# Side-chain preferences of a nanobody designed against ferrous iron transport protein A

Target, ferrous iron transport protein A from an Armatimonadota bacterium: MTLDQARVGSVVRILSLPQGQHRAQFIRLGLSEGSRVRCAQRFRLGPLVLQCHRQEIALGHQLARCIEVREEPA

Starting nanobody (VHH): QVQLQESGGGLVQAGDSLRLSCAASGRTSSIKSMGWFRQAPGKEREFVAGIIIIDGSTHYADFVKGRFTISRDNVKNTVYLQMNSLKPEDTAVYYCAASRFDFIVARSGGWDYWGQGTQVTVSS

In silico complex, binder last:
């Protein structure tokens, strides 16, 4: 599934990041393939908020659709 | 090479409003997100609000609780922070930040460019 489809409050594992500069920046922030993150908030056509390592990252719907994830038990 | 200039800070009383502005100049086409941070004396710089330029999506720190609003001018490379119901604990230097990435990181380490800051002082 893609990150924009994850349920609010769920924990997901990142399976695939988009290539290029976005990938490099996410890895610098501690978000790599295999990382577990919490989907803290999601607006229908607006930002998705992720929580990882005591930081929040808000990303738009277009970027969220490019990130493959798997929902996992919390 | 992007330059950010804050303005609009000052001394106000609790309950007052202020509007901060941040003008971007230089190679502004590379900017994909902008935001506001603040730093009180003796404290770490903390995230206040951010906006993704292409779609206008916004994110706020929990302490904002609807009191502050980030917005942008559609024709200028300027973002604003409208601060309502100001409290003495809002006293800080407010910094504008910009990033080459179309996501908002609620930590200072996620931002490429910084302004020099504008002082906001809220007296009781």
């Amino acid at each position: 599934m893609t990150l924009d489809q994850a349920r609010v409050g769920s924990v997901v594992r990142i399976l695939s990041l988009p290539q290029g500069q976005h990938r490099a920046q996410f890895i610098r922030l501690g978000l790599s393939e295999g990382s577990r993150v919490r989907c803290a908030q999601r607006f229908r056509l607006g930002p998705l908020v992720l929580q990882c390592h005591r930081q929040e990252i808000a990303l738009g719907h277009q970027l969220a659709r490019c990130i493959e994830v798997r929902e996992e038990p919390a | 090479q992007v330059q950010l200039q804050e303005s609009g800070g000052g001394l106000v009383q609790a309950g007052d409003s202020l509007r901060l502005s941040c003008a971007a100049s230089g190679r502004t086409s590379s900017i994909k997100s902008m935001g506001w941070f603040r730093q009180a004396p003796g404290k770490e710089r903390e995230f206040v609000a951010g906006i993704i330029i292409i779609d206008g999506s916004t994110h706020y720190a929990d302490f904002v609780k609807g009191r502050f609003t980030i917005s942008r001018d559609n024709v200028k490379n300027t973002v604003y922070l409208q601060m309502n119901s100001l409290k003495p604990e809002d006293t800080a230097v407010y910094y504008c930040a910009a990033s080459r990435f179309d996501f908002i990181v609620a930590r200072s380490g996620g931002w490429d460019y910084w302004g020099q800051g504008t002082q906001v002082t809220v007296s009781s």

The site combines a helical face of the target, including Q21, H22, Q25, F26 and L29, with a strand running from Q55 to L59. The binder's CDR3 lies against the helix and pairs with the strand through backbone hydrogen bonds, while its CDR2 sits near target P47, V49 and L59. Numbering is sequential along each chain and follows no antibody scheme.

All structures and effects on binding described here are computed predictions rather than measurements. Each round makes one swap in the parent, the best design so far.

## CDR3 at the helix, and neighboring CDR2

Round 1 swaps F to L at position 101, and the predicted effect on binding is detrimental. In the parent, this CDR3 phenylalanine rests against target Q21, H22 and Q25, whereas leucine reaches only Q25. Leucine is still hydrophobic, but it probably covers less of the helix than the flat ring does.

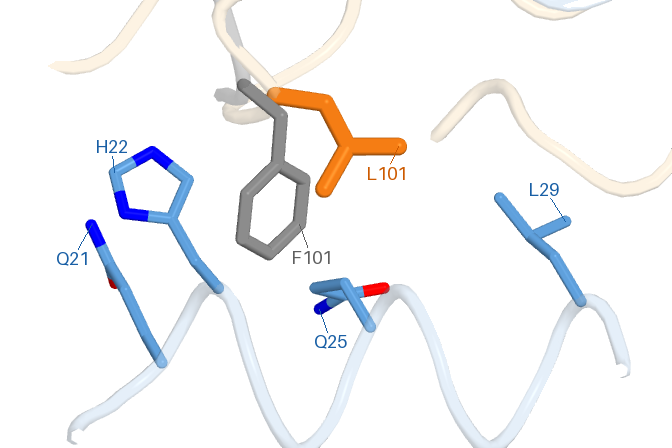
F to L at position 101, with the old side chain in gray, the new one in orange and target Q21, H22, Q25 and L29 in blue. The close-ups each come from a single predicted structure, whose polar contacts are dashed; the description keeps to bonds found in a majority of the models.

Relative to the parent, H in place of F at position 101 makes the round 2 design a much poorer predicted binder. Histidine likewise keeps target Q25 and gives up Q21 and H22, so a ring alone seems insufficient. The contacts do not explain why it fares worse than leucine, although its polarity may contribute.

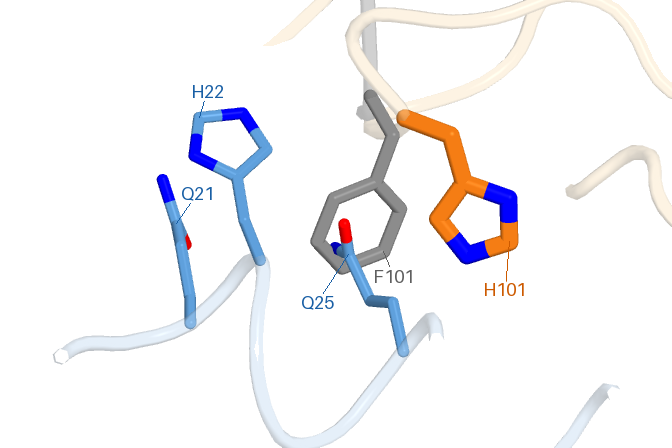
F to H at position 101, beside target Q21, H22 and Q25.

Round 3, T to V at position 58, can be regarded as a roughly neutral swap for predicted binding. Either side chain at this CDR2 position only grazes target P47, so exchanging a hydroxyl for a methyl group probably changes little at the interface. The parent keeps threonine.

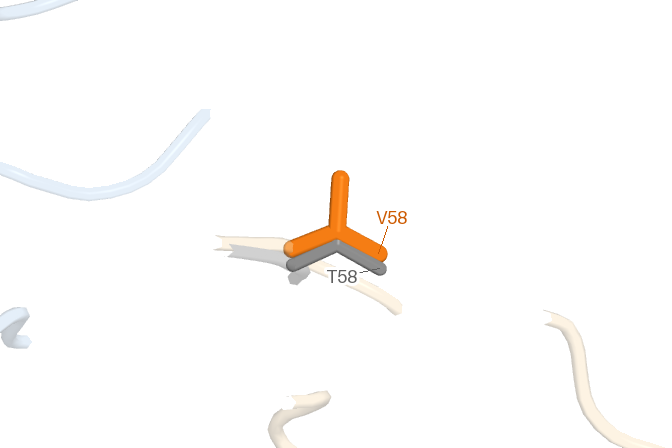
T to V at position 58, with no target residue close enough to be drawn.

Following the swap of F to W at position 103 in round 4, the nanobody is predicted to bind more weakly. Binder F103 sits between helix and strand, among target H22, Q25, F26, L29, I57, L59 and L63. Tryptophan touches the same residues, so the contacts leave the loss unexplained. Its larger ring system may fit this mostly hydrophobic pocket less comfortably.

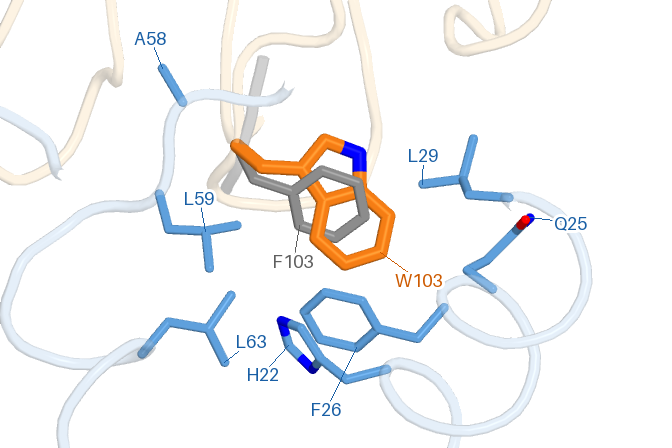
F to W at position 103, among target H22, Q25, F26, L29, L59 and L63.

## The P47 region and the paired strand

Round 5 swaps S to L at position 57, with a favorable effect on predicted binding. Serine in CDR2 touches target P47, and leucine extends that contact to G46, although binder I104 stops resting against target A58. Glycine and proline offer a largely nonpolar surface, which a longer aliphatic side chain plausibly covers better. Binder L57 is carried forward.

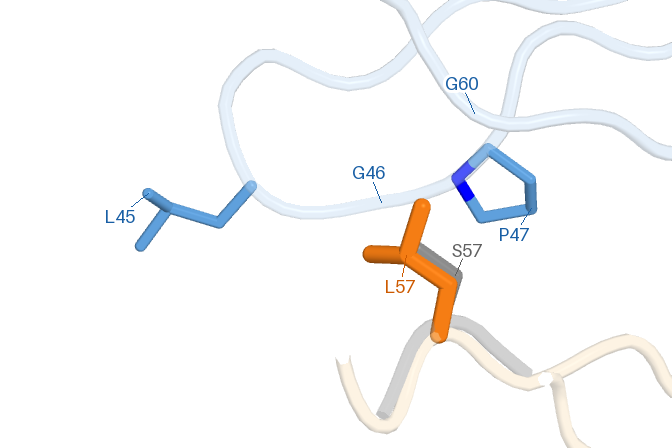
S to L at position 57, near target L45, G46, P47 and G60.

Relative to this new parent, A to L at position 106 gives a better predicted binder in round 6. Both residues lie against target E56 and share a backbone hydrogen bond with it. Elsewhere, binder H59 trades target V49 and a hydrogen bond to E56 for contact with F43 and P47, binder F101 gains target R28, and binder I52 leaves target L59. The benefit may come from fuller coverage of the strand or from this resettling. The parent now carries L57 and L106.

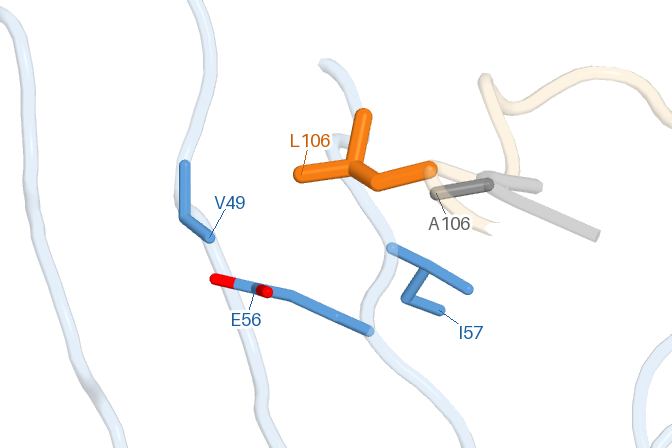
A to L at position 106, near target V49, E56 and I57.

## CDR3 across helix and strand

Round 7, F to G at position 101, amounts to a downgrade in predicted binding. In the current parent the ring lies across target Q25, R28 and L29, while glycine hardly reaches Q25. Neighboring binder D102 also loses its hydrogen bonds to target H22 and Q25, suggesting that the swap both uncovers the helix and loosens the loop.

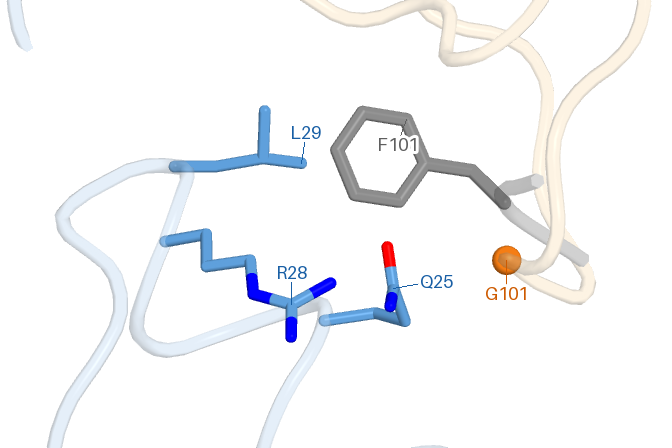
F to G at position 101, beside target Q25, R28 and L29.

After L to K at position 106 in round 8, the nanobody is expected to bind far more weakly. Lysine keeps leucine's contact and backbone hydrogen bond with target E56 and adds a salt bridge to it. However, amid other shifts, binder H59 loses target F43, and binder F101 moves from target R28 and L29 to Q21 and H22. The charge pair may not repay the cost of partly removing lysine from water.

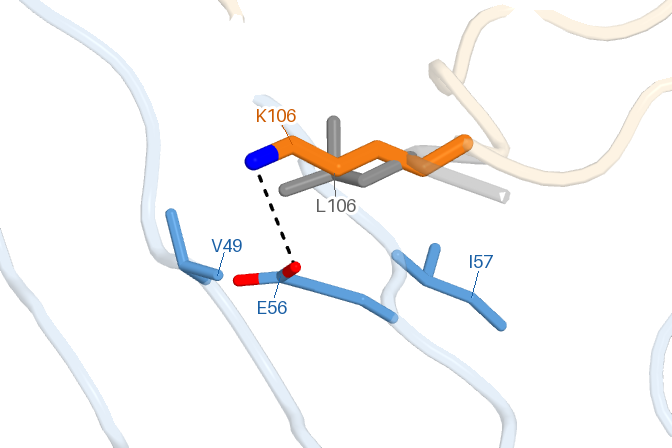
L to K at position 106, near target V49, E56 and I57.

Round 9 swaps D to E at position 102, and the computed effect on binding is strongly detrimental. The aspartate side chain hydrogen-bonds to target H22 and Q25. Glutamate retains the H22 interactions and the backbone bond to Q25, but loses the side-chain bond to Q25. Because the charge is unchanged, the extra methylene probably spoils a closely matched geometry.

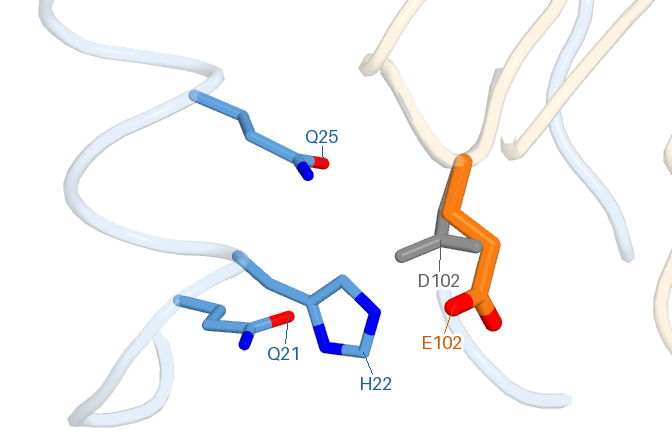
D to E at position 102, beside target Q21, H22 and Q25.

Compared with the parent, L to G at position 106 yields a poorer predicted binder in round 10. Glycine preserves the backbone hydrogen bond with target E56 but has no side chain to lay against it. Binder H59 also returns to target V49 and E56, leaving F43 and P47. This largely undoes the shift of round 6 and suggests that nonpolar bulk adds something beyond strand pairing.

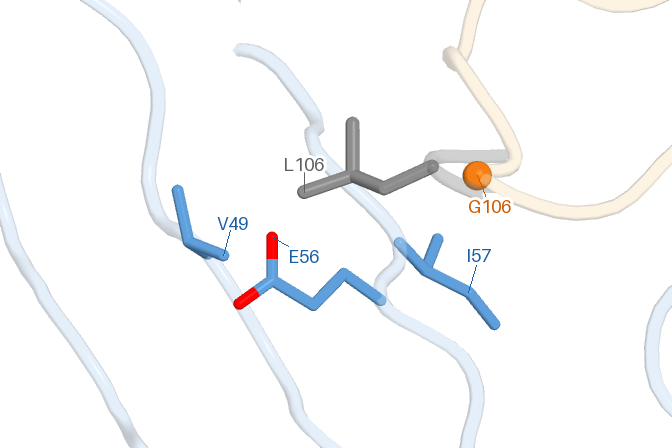
L to G at position 106, near target V49, E56 and I57.

Round 11, F to T at position 101, counts as a downgrade to modelled binding. Threonine touches target Q25 but lacks the ring's contacts with R28 and L29. As with leucine, histidine and glycine, its reach along the helix is narrower, which points to a preference for a broad, nonpolar ring.

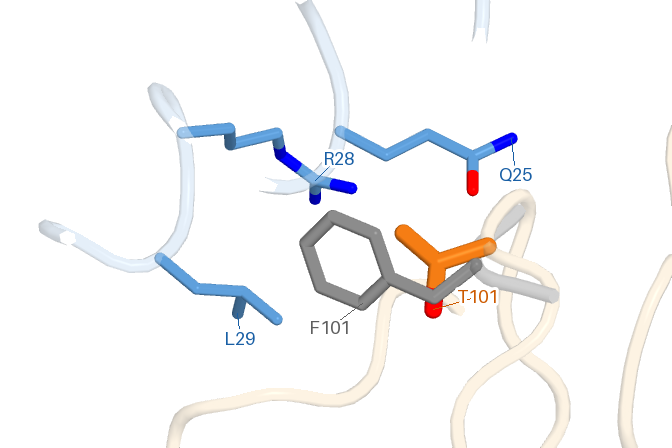
F to T at position 101, beside target Q25, R28 and L29.

Following F to I at position 103 in round 12, the nanobody is predicted to bind much more weakly. Isoleucine keeps target Q25, F26 and I57 but no longer reaches L29 or L59, and binder D102 loses its hydrogen bonds to target Q25. A shorter, branched side chain probably underfills the pocket and unsettles its neighbors in the loop.

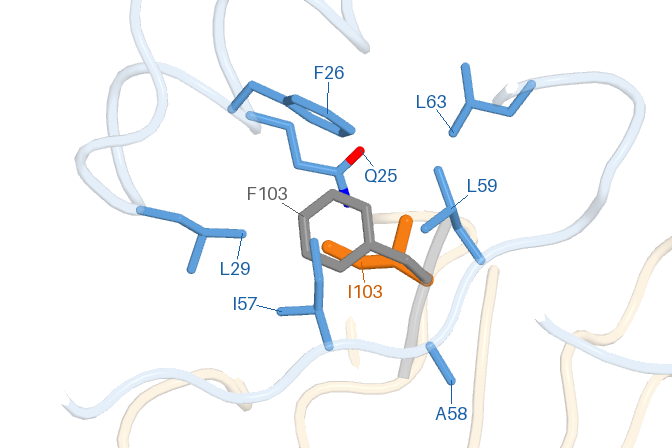
F to I at position 103, among target Q25, F26, L29, I57 and L59.

## CDR1 and CDR2 at the rim

Round 13 swaps K to Q at position 32, with a markedly detrimental effect on predicted binding. This CDR1 lysine only brushes target Q21, and glutamine makes no lasting contact, so direct interactions hardly explain so large a loss. Binder F101 shifts from target R28 and L29 toward Q21, hinting that the lysine helps position CDR3.

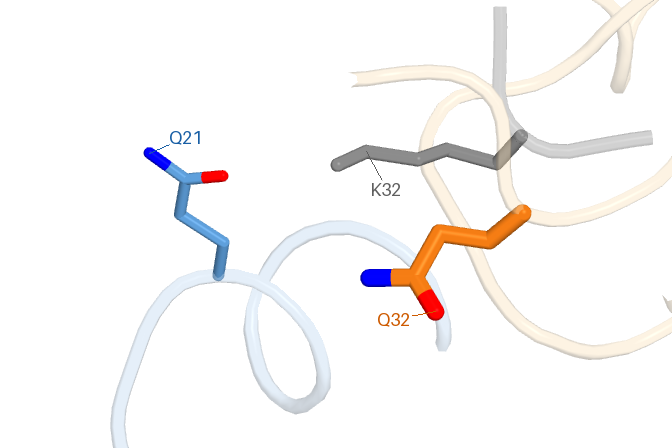
K to Q at position 32, near target Q21.

Relative to the parent, L to F at position 57 produces a far poorer predicted binder in round 14. Leucine covers target G46 and P47, whereas phenylalanine keeps P47, leaves G46 and reaches L59 and G60. Binder H59 loses target F43, and binder D102 loses a hydrogen bond to target Q25. The bulkier ring may win its new contacts by displacing the binder from a better arrangement.

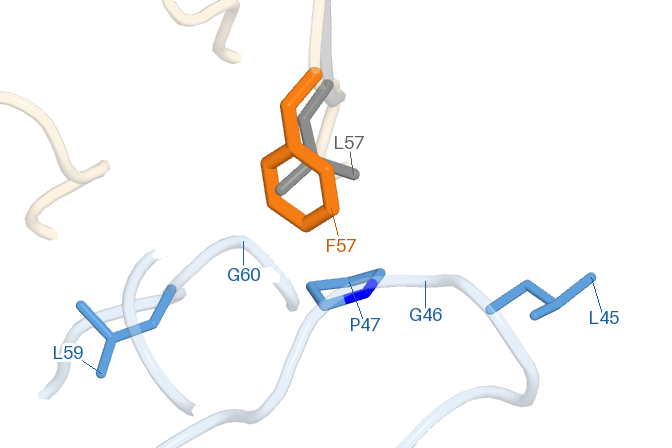
L to F at position 57, near target G46, P47, L59 and G60.

## CDR3 in and around the pocket

Round 15, I to Y at position 104, represents a downgrade in expected binding. Tyrosine preserves the backbone hydrogen bond with target A58 and also leans against that residue. Binder I52 and I54 gain contacts too, but binder H59 loses target A58 and binder F101 loses target R28. The large ring may compete with H59 for space over the strand.

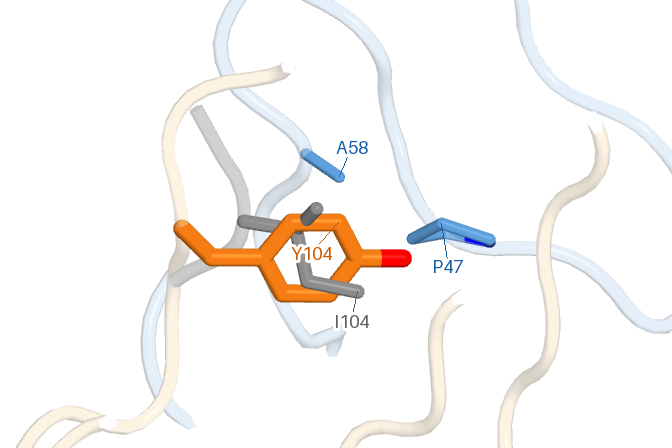
I to Y at position 104, beside target P47 and A58.

After F to H at position 103 in round 16, the nanobody is computed to bind far more weakly. Histidine retains target Q25, F26, I57 and L59 but loses L29, and binder F101 and D102 also give up contacts with the helix. A smaller, polar ring is probably a poor match for the pocket's hydrophobic lining.

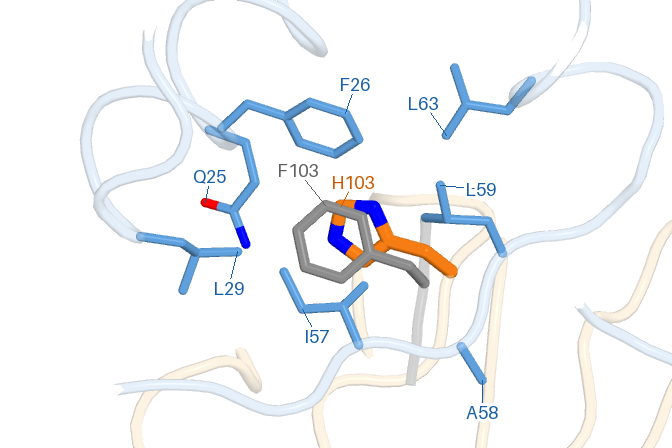
F to H at position 103, among target Q25, F26, L29, I57 and L59.

Round 17 swaps R to K at position 100, and the predicted effect on binding is about neutral. Arginine makes a backbone hydrogen bond to target Q25 but sits near the similarly charged target R28, while lysine only skims both. Losing the bond may be offset by reduced repulsion. The parent keeps arginine.

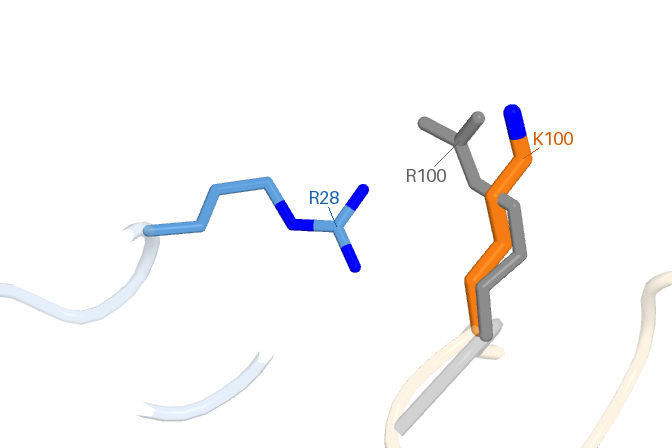
R to K at position 100, near target R28.

## The interface as a whole

The best design comes from round 6 and combines S to L at position 57 with A to L at position 106. It is predicted to bind far better than the starting nanobody, and its interface is modelled with confidence.

Final sequence: QVQLQESGGGLVQAGDSLRLSCAASGRTSSIKSMGWFRQAPGKEREFVAGIIIIDGLTHYADFVKGRFTISRDNVKNTVYLQMNSLKPEDTAVYYCAASRFDFIVLRSGGWDYWGQGTQVTVSS

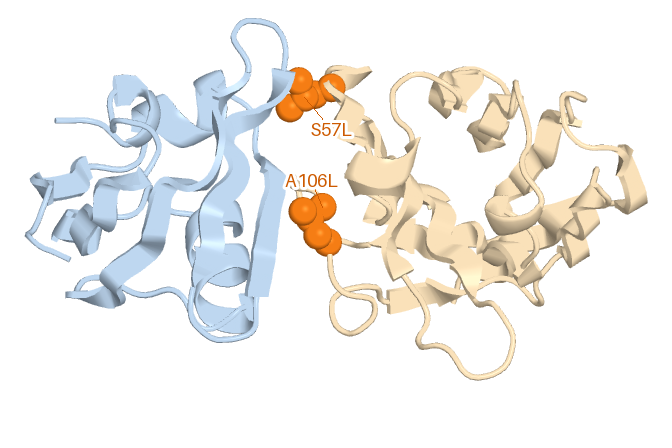
The whole final complex, with the target in pale blue, the binder in pale orange and the side chains that differ from the start as orange spheres.

The predictions favor a CDR3 that engages helix and strand together. On the helical side, they favor phenylalanine at binder position 101 to span target Q25, R28 and L29, and a short aspartate at 102 to hydrogen-bond with target H22 and Q25. At binder position 103, phenylalanine suits the pocket lined by target F26, L29, I57 and L59 better than the larger, branched or polar alternatives tried.

Along the strand, the favored design pairs the backbones of binder positions 104 and 106 with target A58 and E56. Isoleucine is preferred to tyrosine at 104, and leucine to alanine, glycine or lysine at 106. In CDR2, leucine at 57 covers target G46 and P47, with binder H59 alongside on target F43, P47 and A58. Binder positions 58 and 100 each tolerate a conservative swap without gain, whereas K32 is best retained despite its marginal contact.

The predictions thus favor medium-sized aliphatic side chains at binder positions 57 and 106 around an intact F101, D102 and F103. They argue against aromatic bulk at 57 or 104 and against lysine at 106, even where these offer new contacts or a salt bridge.